# Reading a nanobody interface on the HigA antidote protein, one mutation at a time

The surface we are working on belongs to a HigA family antidote protein from Synechococcales, the antitoxin half of a toxin-antitoxin pair. The binder covers a patch built from helices and the loops beside them. Its middle is greasy: F20, P23, L24 and L64 offer carbon-rich side chains. Around that lie polar and charged features: the acidic D8 and E19, the basic K62 and R73, the hydroxyl of Y70, and a loop at G65, L66 and S67. A stretch near the start of the chain, T3 to P9, forms another edge.

The binder is a nanobody, a single antibody domain that reaches its target mainly through three loops, CDR1, CDR2 and CDR3. Both chains are numbered sequentially from their first residue, not by an antibody scheme. Every structure and every outcome below is computed by a structure prediction model; nothing has been measured in an assay.

Target sequence: MKTPELRDPATPGEGLDEEFLKPLGISAYKLCSETGLGQTQVGEIIKGRRRIADETDAALCKYLGLSRAYWRRMQISYDQRKKARKLRAIEDNIIPCAGPNLRKTKHELVGC

Starting binder sequence: EVQLVESGGGLVQAGGSLRLSCVASGIIVSEHAMAWYRQPPGNERDWVATIMRRKTYYADSVKGRFTVSRDNAKNTLYLQMNSLEPEDTATYYCWDYQNRIWGQGTLVTVSS

Co-folded model of the target and the binder:
Amino acid sequence: MKTPELRDPATPGEGLDEEFLKPLGISAYKLCSETGLGQTQVGEIIKGRRRIADETDAALCKYLGLSRAYWRRMQISYDQRKKARKLRAIEDNIIPCAGPNLRKTKHELVGC
Amino acid sequence: EVQLVESGGGLVQAGGSLRLSCVASGIIVSEHAMAWYRQPPGNERDWVATIMRRKTYYADSVKGRFTVSRDNAKNTLYLQMNSLEPEDTATYYCWDYQNRIWGQGTLVTVSS
């Protein structure tokens, strides 16, 4: 029987709220008072309306005992997932500079 | 590559005890925020316990009965489960917040 997979958060803010604040009993008010982050700022992040900037990432990582850039990496992953079709369309219209192909070829290194 | 491997599950009668182990490779367990989750049959994964540096947190349903700990020498996260109840029956997973990875799980069955 397959093990059900944990669903990735829809946004980094959902991850903050569902994986840390709620389980650990940390209110948004307590988070703000102990980190100096703004209540509107945190509320918008949790709702997925505001991106997590480097300064905010640093504060959250320090408070929660995570390595720097944890939230920024989640932000990047979210952005990539959200734009996956658009990004693939861009890639599909570009031929690589080196011109790799699936058949066996002699590799020549030519500056682009 | 980060890997987490859970073990120590099995069949136990209500009131009994088990200790689960999560052996990690690719990370240093004592430096990461880590958690135990469990998935009861036919249900979604539920948070059980979290350990961050020196603080531990427990879901209300397990508080006082379960203890999370680490062994730096063995790079292992533990979950000591005492006074087990049939509702504790689940597959238990350890979770590394930093890398967002878990193992394959270990089944705990508590019979009445």

In the starting design, CDR2 supplies T50, M52 and Y57, which all rest against the target's L24, with M52 also reaching L64. CDR3 supplies Y97, which lies against F20 and hydrogen-bonds to Y70 through its backbone. Next to it, the side chain of Q98 hydrogen-bonds to the backbone of S67, and R100 forms salt bridges with D8 and E19. Framework residues help at the edges: W47 meets P23, and W102 meets L6.

This is the first working design. Each new design changes it at one or two positions, and a mutation is carried forward only if the new design is predicted to be better. Try to settle on an answer before reading each result.

## 1. A33W

A33 sits in CDR1. Its small methyl side chain makes only faint contact with the target's L64, G65 and L66. Tryptophan puts a large, flat aromatic group in the same place. What does A33W do to the predicted strength of the complex?

Result: It weakens it, by a large margin in the prediction. The working design stays as it was. The model finds no dependable placement for W33, so there are no new contacts to read. A likely reason is size: the space beside G65 and L66 may be too tight for so bulky a side chain.

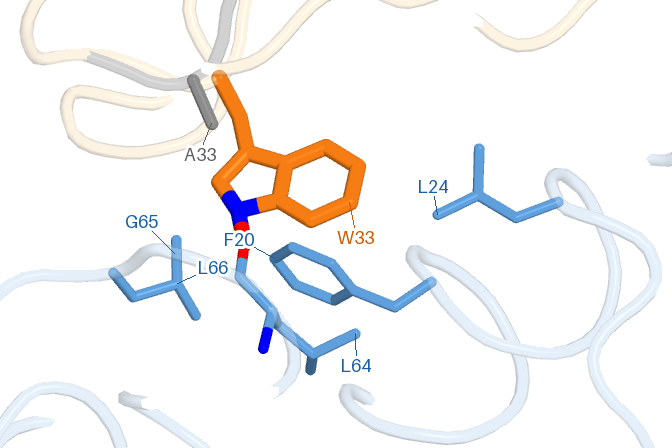
A33W in close-up, with the old side chain in gray, the new one in orange and the target's F20, L24, L64, G65 and L66 in blue. In every panel, a dashed line is a polar contact in that particular model; the description keeps to bonds found in a majority of the models.

## 2. R53W and Y57N

Both mutations fall in CDR2. R53 grazes the target's K62 and G65, while Y57 lays its ring against L24. The new design puts an aromatic residue at 53 and a small polar one at 57. Is the R53W, Y57N variant going to bind the target worse, as predicted?

Result: Yes, much worse in the model, and neither mutation is kept. The predicted pose is too uncertain to show what W53 or N57 would touch. Asparagine is a poor match for greasy L24, which may contribute, but the two changes came together and the blame can't be divided.

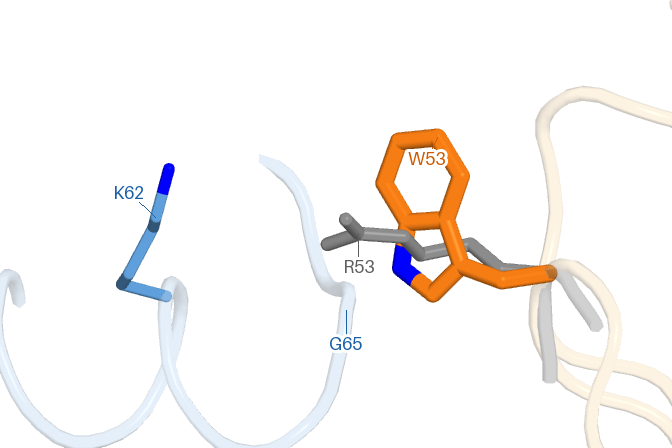
R53W in close-up, the variant laid onto the earlier design's pose, with the target's K62 and G65.

## 3. Y57F and Q98T

Y57 again, this time losing only its hydroxyl and keeping the ring that rests on L24. In CDR3, Q98 touches S67 and hydrogen-bonds to that residue's backbone; threonine is shorter and carries a hydroxyl instead of an amide. Indicate whether Y57F with Q98T raises, lowers, or preserves predicted binding to the target.

Result: Lowers it, and the predicted drop is large. The working design keeps Y57 and Q98. No trustworthy interface emerges for either new residue. One possibility is that threonine is too short to reach S67 as glutamine does, though this design alone can't separate the two mutations.

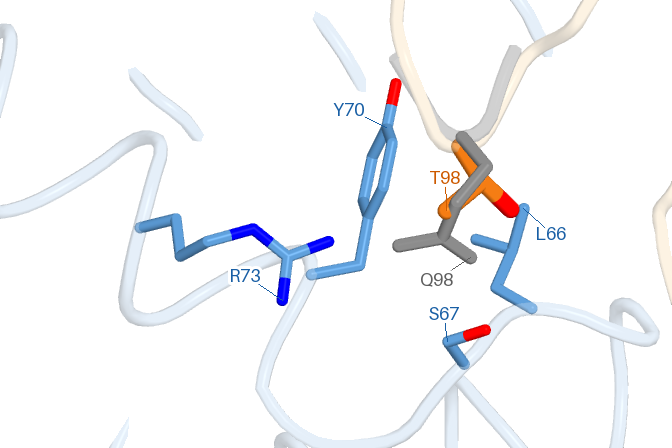
Q98T in close-up, with the target's L66, S67, Y70 and R73.

## 4. Y97L and R100K

Now two CDR3 residues change. Y97 covers F20 with its side chain and bonds to Y70 through its backbone. R100 pairs with the acidic D8 and E19, touches P9 and hydrogen-bonds to Y70. Leucine is greasy but has no ring; lysine keeps the positive charge but lacks arginine's broad, flat head. If we make Y97L and R100K, do we lose predicted affinity?

Result: Yes, predicted affinity falls a long way, and both mutations are dropped. The model can't place this version with confidence. The loss of an aromatic ring facing F20 and of arginine's extra hydrogen-bonding capacity are both plausible causes, and nothing here tells them apart.

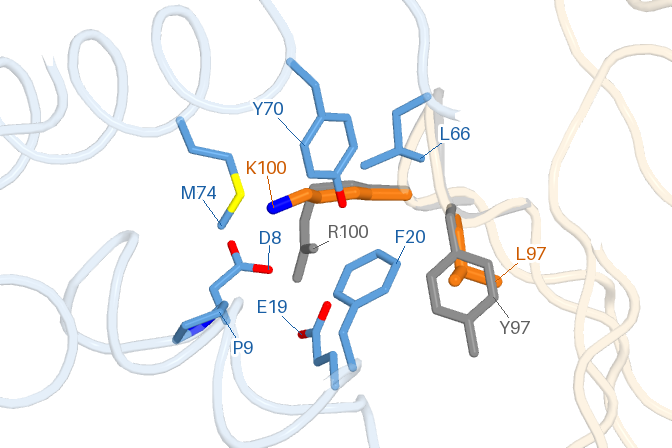
R100K and Y97L in close-up, the variant laid onto the earlier design's pose, with the target's D8, P9, E19, F20, L66, Y70 and M74.

## 5. M52N and Y97R

M52, in CDR2, is a flexible greasy residue lying against L24 and L64. Y97, in CDR3, faces F20. This design makes the first polar and the second positively charged. I'm sorry to bother you, but could you say whether M52N with Y97R is a favourable change for predicted binding to the target?

Result: No, unfavourable, and strongly so by the model's reckoning. The working design is unchanged. Neither N52 nor R97 gets a reliable position. Both mutations swap a residue suited to greasy neighbours for a more water-loving one, which probably hurts, but their separate shares are unknown.

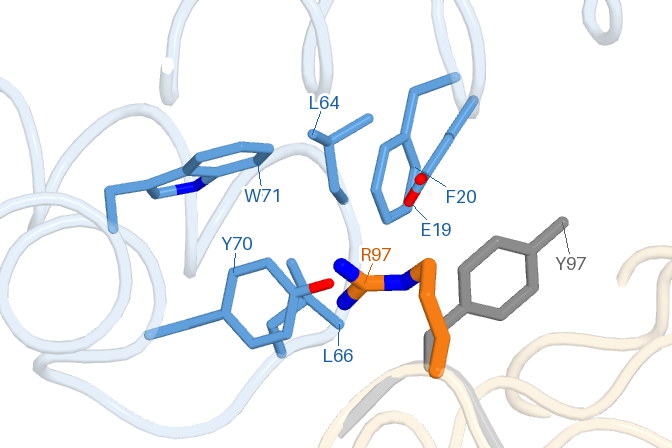
Y97R in close-up, the variant laid onto the earlier design's pose, with the target's E19, F20, L64, L66, Y70 and W71.

## 6. Y97V and Q98M

These neighbours in CDR3 do different jobs: Y97 covers F20, and Q98 hydrogen-bonds to the backbone of S67. Valine is small and greasy; methionine is about as long as glutamine but can't replace its amide. Briefly: Y97V, Q98M and predicted binding?

Result: Impairs it, a plain predicted loss, though not among the heaviest. Neither mutation is carried forward. With no firm pose, the new contacts stay unknown. The pair removes both an aromatic ring and a polar group that bonds to S67, and either loss could matter.

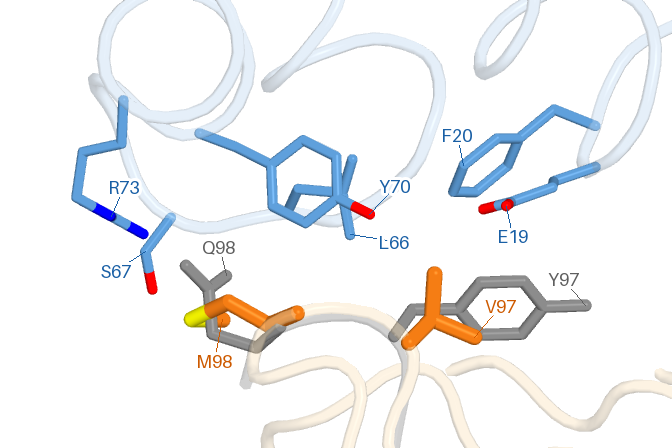
Q98M and Y97V in close-up, the variant laid onto the earlier design's pose, with the target's E19, F20, L66, S67, Y70 and R73.

## 7. Y57F and Q98E

Y57F returns, still facing L24, now beside a different change at 98. Glutamate has nearly the same size and shape as glutamine but carries a negative charge, and the target's basic R73 lies close to S67. What do Y57F and Q98E do to the predicted strength of the complex?

Result: They strengthen it, a clear predicted gain, and this becomes the working design with F57 and E98. F57 still rests on L24. E98 keeps the bond to the backbone of S67, adds one to its side chain and forms a salt bridge with R73, while M52 loses touch with L64. The opposite charges of E98 and R73 probably help. Since F57 was also present in the design with T98, the difference between those two designs comes from position 98. What F57 adds by itself remains untested.

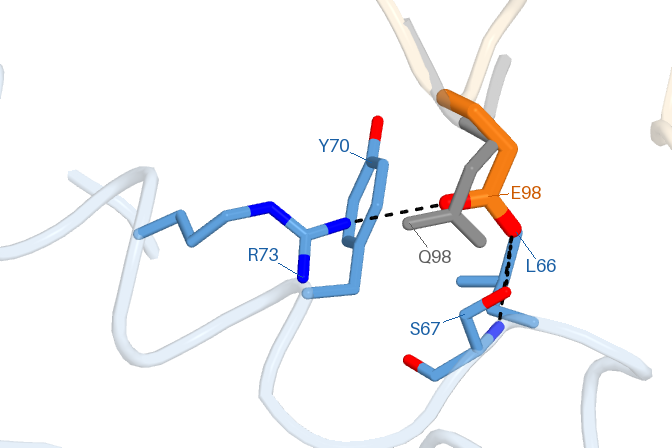
Q98E in close-up, with the target's L66, S67, Y70 and R73.

## 8. T50P and E98K

T50, in CDR2, touches L24. E98 now holds S67 and pairs with R73. The new design places a rigid proline at 50 and reverses the charge at 98. Is the T50P, E98K variant going to bind the target worse in the prediction?

Result: Yes, far worse as modelled, so T50 and E98 remain. The prediction gives no stable picture of P50 or K98. A positive lysine near the positive R73 should repel where glutamate attracted, a likely part of the problem. Proline's contribution can't be isolated.

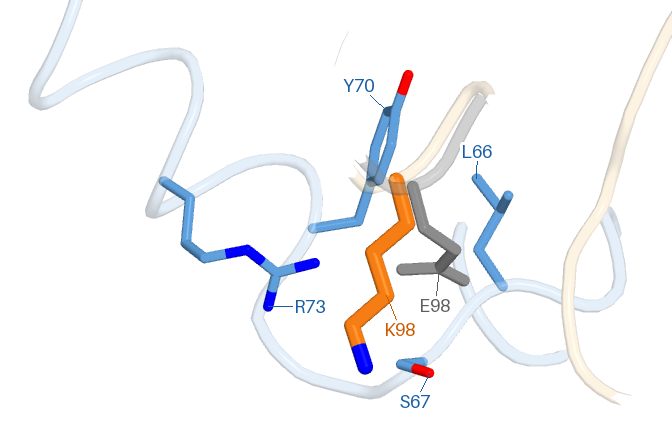
E98K in close-up, the variant laid onto the earlier design's pose, with the target's L66, S67, Y70 and R73.

## 9. R53Q and Y97D

R53 now makes only a glancing contact with G65. Y97 still faces F20 and bonds to Y70 through its backbone. Glutamine removes the charge at 53; aspartate puts a short, negative side chain at 97. Indicate whether R53Q with Y97D raises, lowers, or preserves predicted binding to the target.

Result: Lowers it, with another large predicted loss, and the working design stands. The new residues have no dependable contacts to report. A charged group facing greasy F20, with acidic E19 nearby, is a reasonable suspect, though R53Q came along with it.

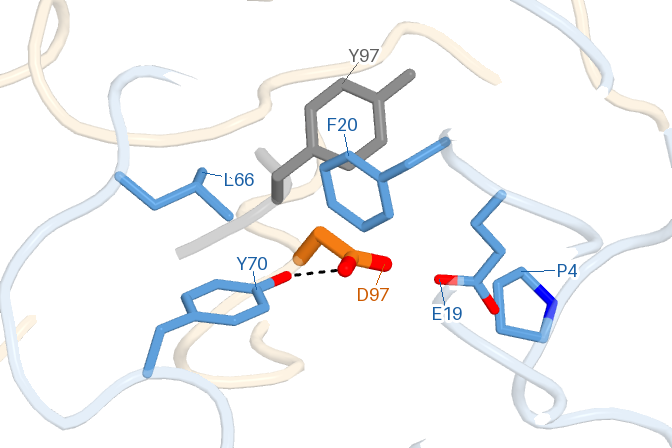
Y97D in close-up, with the target's P4, E19, F20, L66 and Y70.

## 10. F57L and Y97F

Here are two gentler-looking swaps. F57 rests on L24, and leucine would keep it greasy without the ring. Y97 faces F20, and phenylalanine would keep the ring without the hydroxyl. If we make F57L and Y97F, do we lose predicted affinity?

Result: Yes, predicted affinity falls steeply, and neither mutation is kept. The model settles on no clear pose. Both new residues are greasy, so lost greasiness is not the obvious cause. The missing ring at 57 or the missing hydroxyl at 97 might be, but this pair can't say which.

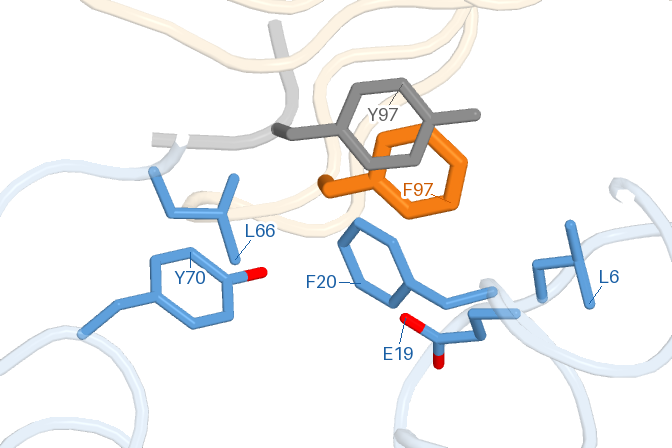
Y97F in close-up, with the target's L6, E19, F20, L66 and Y70.

## 11. R53S and E98A

R53 skims G65, and E98 holds S67 and R73. Serine is small and uncharged; alanine has neither the length nor the charge of glutamate. I'm sorry to bother you, but could you say whether R53S with E98A is a favourable change for predicted binding to the target?

Result: No, unfavourable, with a heavy predicted loss. The working design keeps both residues. No reliable arrangement appears for S53 or A98. Alanine can't form the salt bridge to R73 or the side-chain hydrogen bonds to S67, which likely explains at least part of the drop.

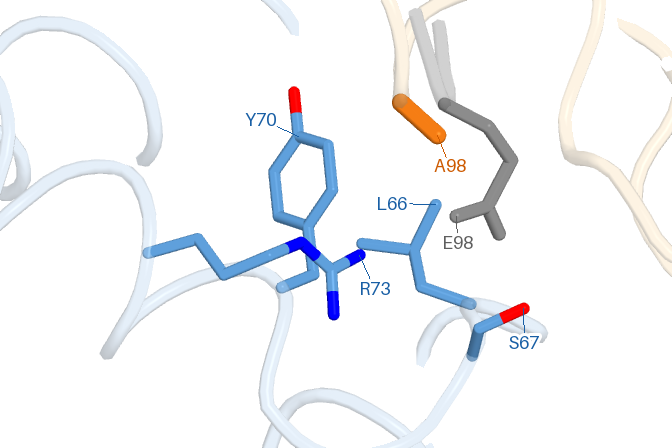
E98A in close-up, with the target's L66, S67, Y70 and R73.

## 12. T50W and Y97W

This design adds bulk twice: T50, which touches L24, and Y97, which covers F20, both become tryptophan. Position 97 stays aromatic but grows. Briefly: T50W, Y97W and predicted binding?

Result: Impairs it, and severely, according to the model. Both mutations are set aside. The prediction is too unsure to locate either tryptophan. Crowding is a fair guess, since both new side chains are larger than the old ones, but without a firm pose there is no telling where it would occur.

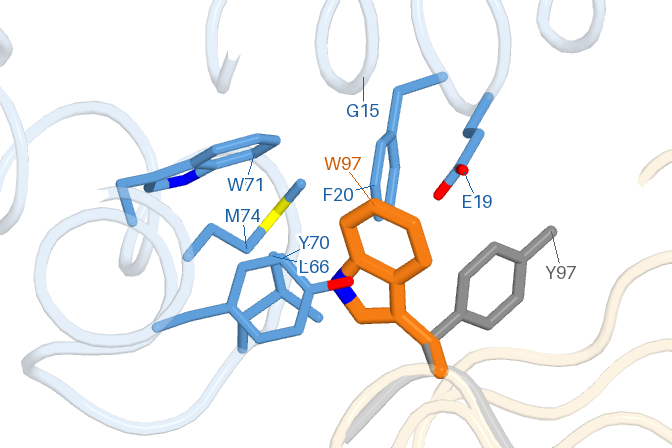
Y97W in close-up, the variant laid onto the earlier design's pose, with the target's G15, E19, F20, L66, Y70, W71 and M74.

## 13. H32D

One mutation this time. H32 lies in CDR1 and has no steady contact with the target in the working design. Aspartate is smaller and negatively charged. What does H32D do to the predicted strength of the complex?

Result: It weakens it, a plain predicted loss, and H32 stays. D32 makes no steady contact either, but the whole pose shifts: M52 regains L64, while R100 loses its hydrogen bond to Y70. That lost bond may account for some of the decline. How a residue without contacts causes the shift is not clear from the model.

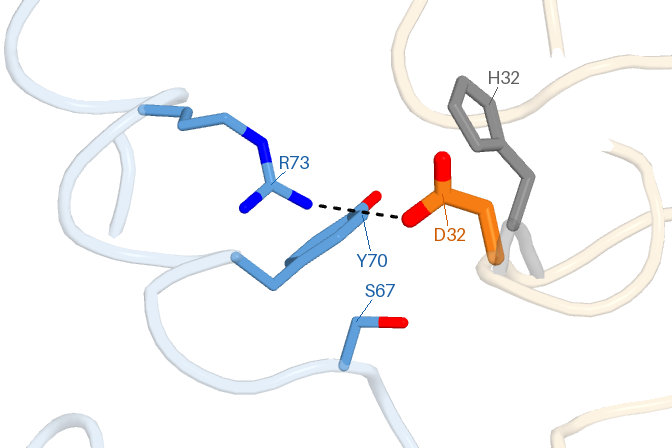
H32D in close-up, the old binder laid onto the new pose, with the target's S67, Y70 and R73.

## 14. A33P and K55R

Position 33 in CDR1 comes back, with alanine now making no steady contact. Proline is larger than alanine but still compact. K55, in CDR2, also touches nothing steadily, and arginine keeps its positive charge. Is the A33P, K55R variant going to bind the target worse in the prediction?

Result: No, better, by a clear predicted margin, and P33 and R55 join the working design. P33 now rests against G65 and L66, so a modest gain in greasy contact is the likely benefit. R55 comes near the target's K30, a like charge, which offers no evident reason for improvement. Still, the two mutations were not tested apart.

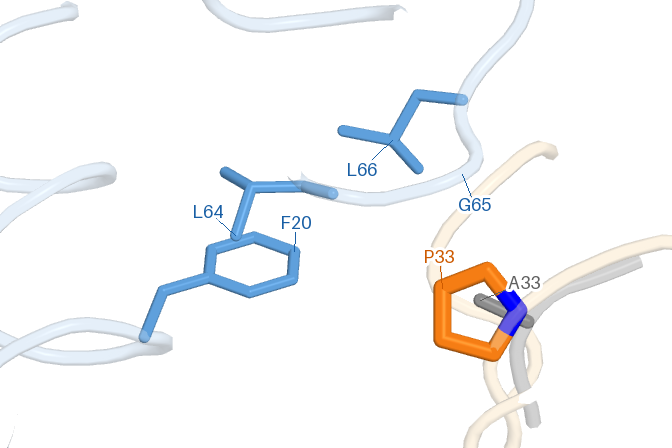
A33P in close-up, with the target's F20, L64, G65 and L66.

## 15. Y97Q and R100K

Y97 still covers F20. R100 now pairs with E19 and hydrogen-bonds to Y70, no longer reaching D8. Glutamine is polar with no ring; lysine preserves the charge at 100. Indicate whether Y97Q with R100K raises, lowers, or preserves predicted binding to the target.

Result: Lowers it, by a wide predicted margin, and the working design is untouched. The model offers no convincing pose. Glutamine lacks the aromatic face that tyrosine presents to F20, a likely cost. Lysine's share stays uncertain, as it again arrives with a change at 97.

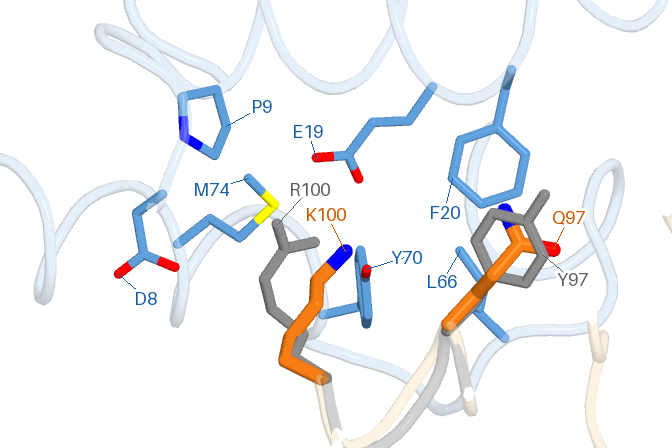
Y97Q and R100K in close-up, the variant laid onto the earlier design's pose, with the target's D8, P9, E19, F20, L66, Y70 and M74.

## 16. F57L

Leucine at 57 returns, now alone. F57 lies against L24, and leucine is greasy too, only smaller and without a ring. If we make F57L, do we lose predicted affinity?

Result: Yes, predicted affinity falls far, and F57 stays. L57 still touches L24, yet M52 nearby loses its contacts with F20 and L24. The smaller, ringless side chain perhaps fills this area less well. Because the mutation stands alone, the predicted loss belongs to it, though these contacts alone hardly explain its size.

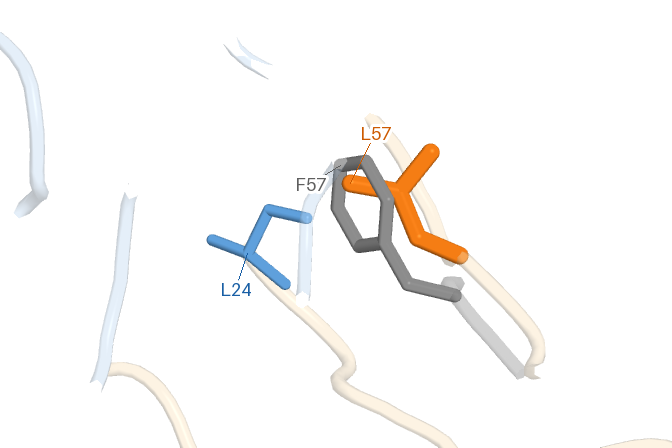
F57L in close-up, with the target's L24.

## 17. R54D

R54 is in CDR2, with no steady contact to the target. Aspartate reverses its charge from positive to negative and shortens it. I'm sorry to bother you, but could you say whether R54D is a favourable change for predicted binding to the target?

Result: Yes, favourable, a clear predicted gain, and D54 enters the working design. D54 itself touches nothing. Elsewhere W102 gains T3 and M52 loses L24, an exchange that doesn't explain the improvement. A longer-range charge effect is possible, since the target has basic K30 on this side, but that is only a guess.

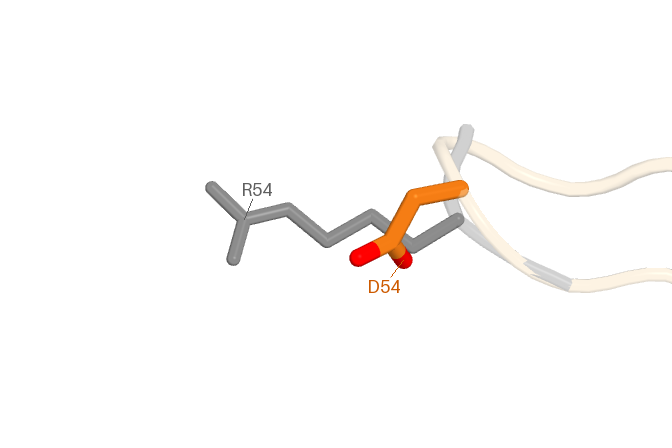
R54D in close-up; no target residue is close enough to be drawn.

## 18. F57D and Y97W

F57 faces L24 and Y97 faces F20, both greasy partners. Aspartate brings a negative charge to the first spot, and tryptophan a larger ring system to the second. Briefly: F57D, Y97W and predicted binding?

Result: Impairs it, with a large predicted drop, and both mutations are left out. No firm placement is available for D57 or W97. A charged side chain is badly suited to L24, so F57D is a likely contributor; how much W97 adds is open.

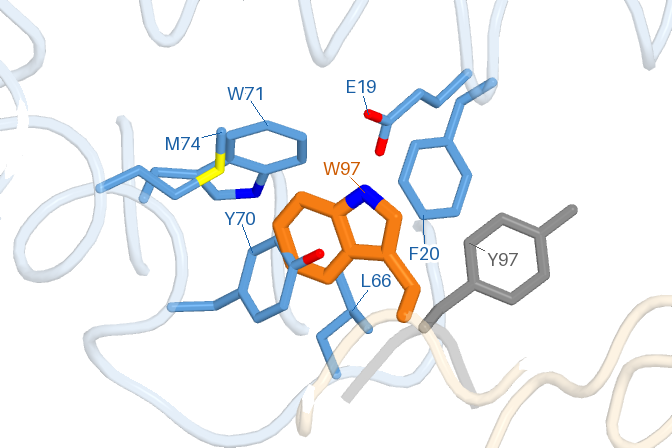
Y97W in close-up, the variant laid onto the earlier design's pose, with the target's E19, F20, L66, Y70, W71 and M74.

## 19. Y97R and R100N

Y97 covers F20, and R100 pairs with E19 and bonds to Y70. This design moves a positive charge into 97 and removes the one at 100, where asparagine is shorter and neutral. What do Y97R and R100N do to the predicted strength of the complex?

Result: They weaken it, greatly in the model's view, and the working design is kept. Neither new residue can be placed with assurance. Asparagine can't form a salt bridge with E19, and arginine lacks tyrosine's ring, so both changes plausibly cost something.

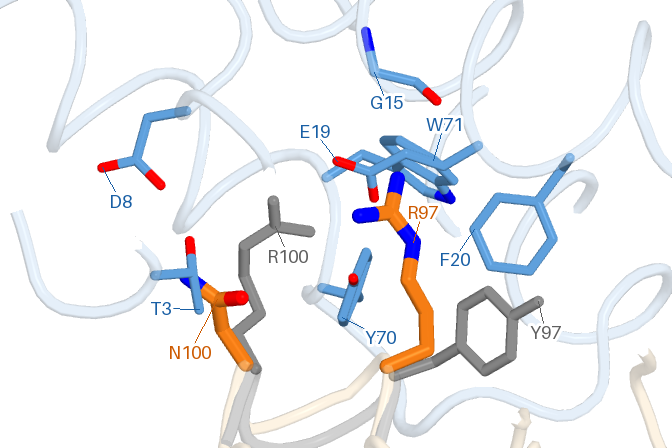
Y97R and R100N in close-up, the variant laid onto the earlier design's pose, with the target's T3, D8, G15, E19, F20, Y70 and W71.

## The best design

The best design overall is the one reached with R54D. It differs from the start by A33P, R54D, K55R, Y57F and Q98E, and is predicted to bind far better than the starting design, with a confident modelled interface.

Final binder sequence: EVQLVESGGGLVQAGGSLRLSCVASGIIVSEHPMAWYRQPPGNERDWVATIMRDRTFYADSVKGRFTVSRDNAKNTLYLQMNSLEPEDTATYYCWDYENRIWGQGTLVTVSS

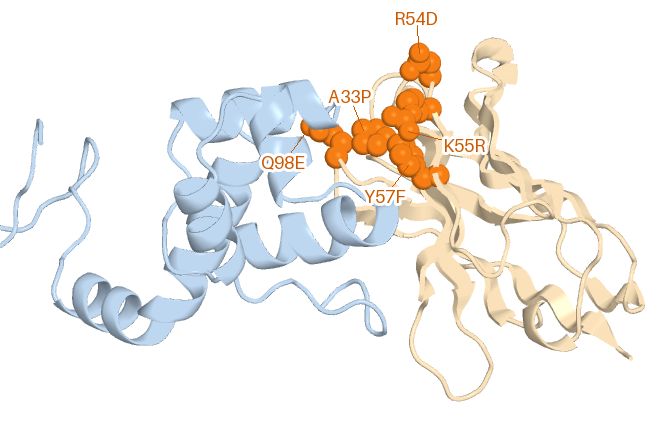
The whole final complex, with the target in pale blue, the binder in pale orange and the side chains that differ from the start as orange spheres.

## What this target wants from a binder

The predictions favor a greasy centre ringed by well-matched charges. At position 57, facing L24, they favor an aromatic side chain: leucine alone costs a lot, and the designs with asparagine or aspartate there also fare badly, though each carried a second change. T50, M52 and the framework's W47 complete this greasy contact. Proline or tryptophan at 50, and asparagine at 52, appear only in losing pairs, so caution is wiser than a firm rule.

Position 98 is the clearest charge lesson. Glutamate suits S67 and the basic R73, and with F57 in place it is predicted to do far better than threonine. Methionine, alanine and lysine also sit in weaker designs, each with a partner mutation. A side chain that is long and negative is the one to prefer here.

At 97, keep tyrosine against F20. Every replacement tried, whether greasy, charged, polar or aromatic, comes with a predicted loss, but always beside another mutation, so the evidence is consistent rather than isolated. At 100, arginine pairs with E19 and bonds to Y70; lysine and asparagine were tried only alongside changes at 97, so keeping arginine is the cautious choice.

In CDR1, position 33 favors something compact beside G65 and L66: tryptophan alone is predicted to be very harmful, while proline appears in an improved pair. Keep H32, which in the final model hydrogen-bonds to the backbone of G65, and avoid aspartate there. Position 54 favors aspartate over arginine, for reasons the contacts don't reveal. Finally, R53 touches little, yet its replacements came only in losing pairs, so its own importance remains unknown.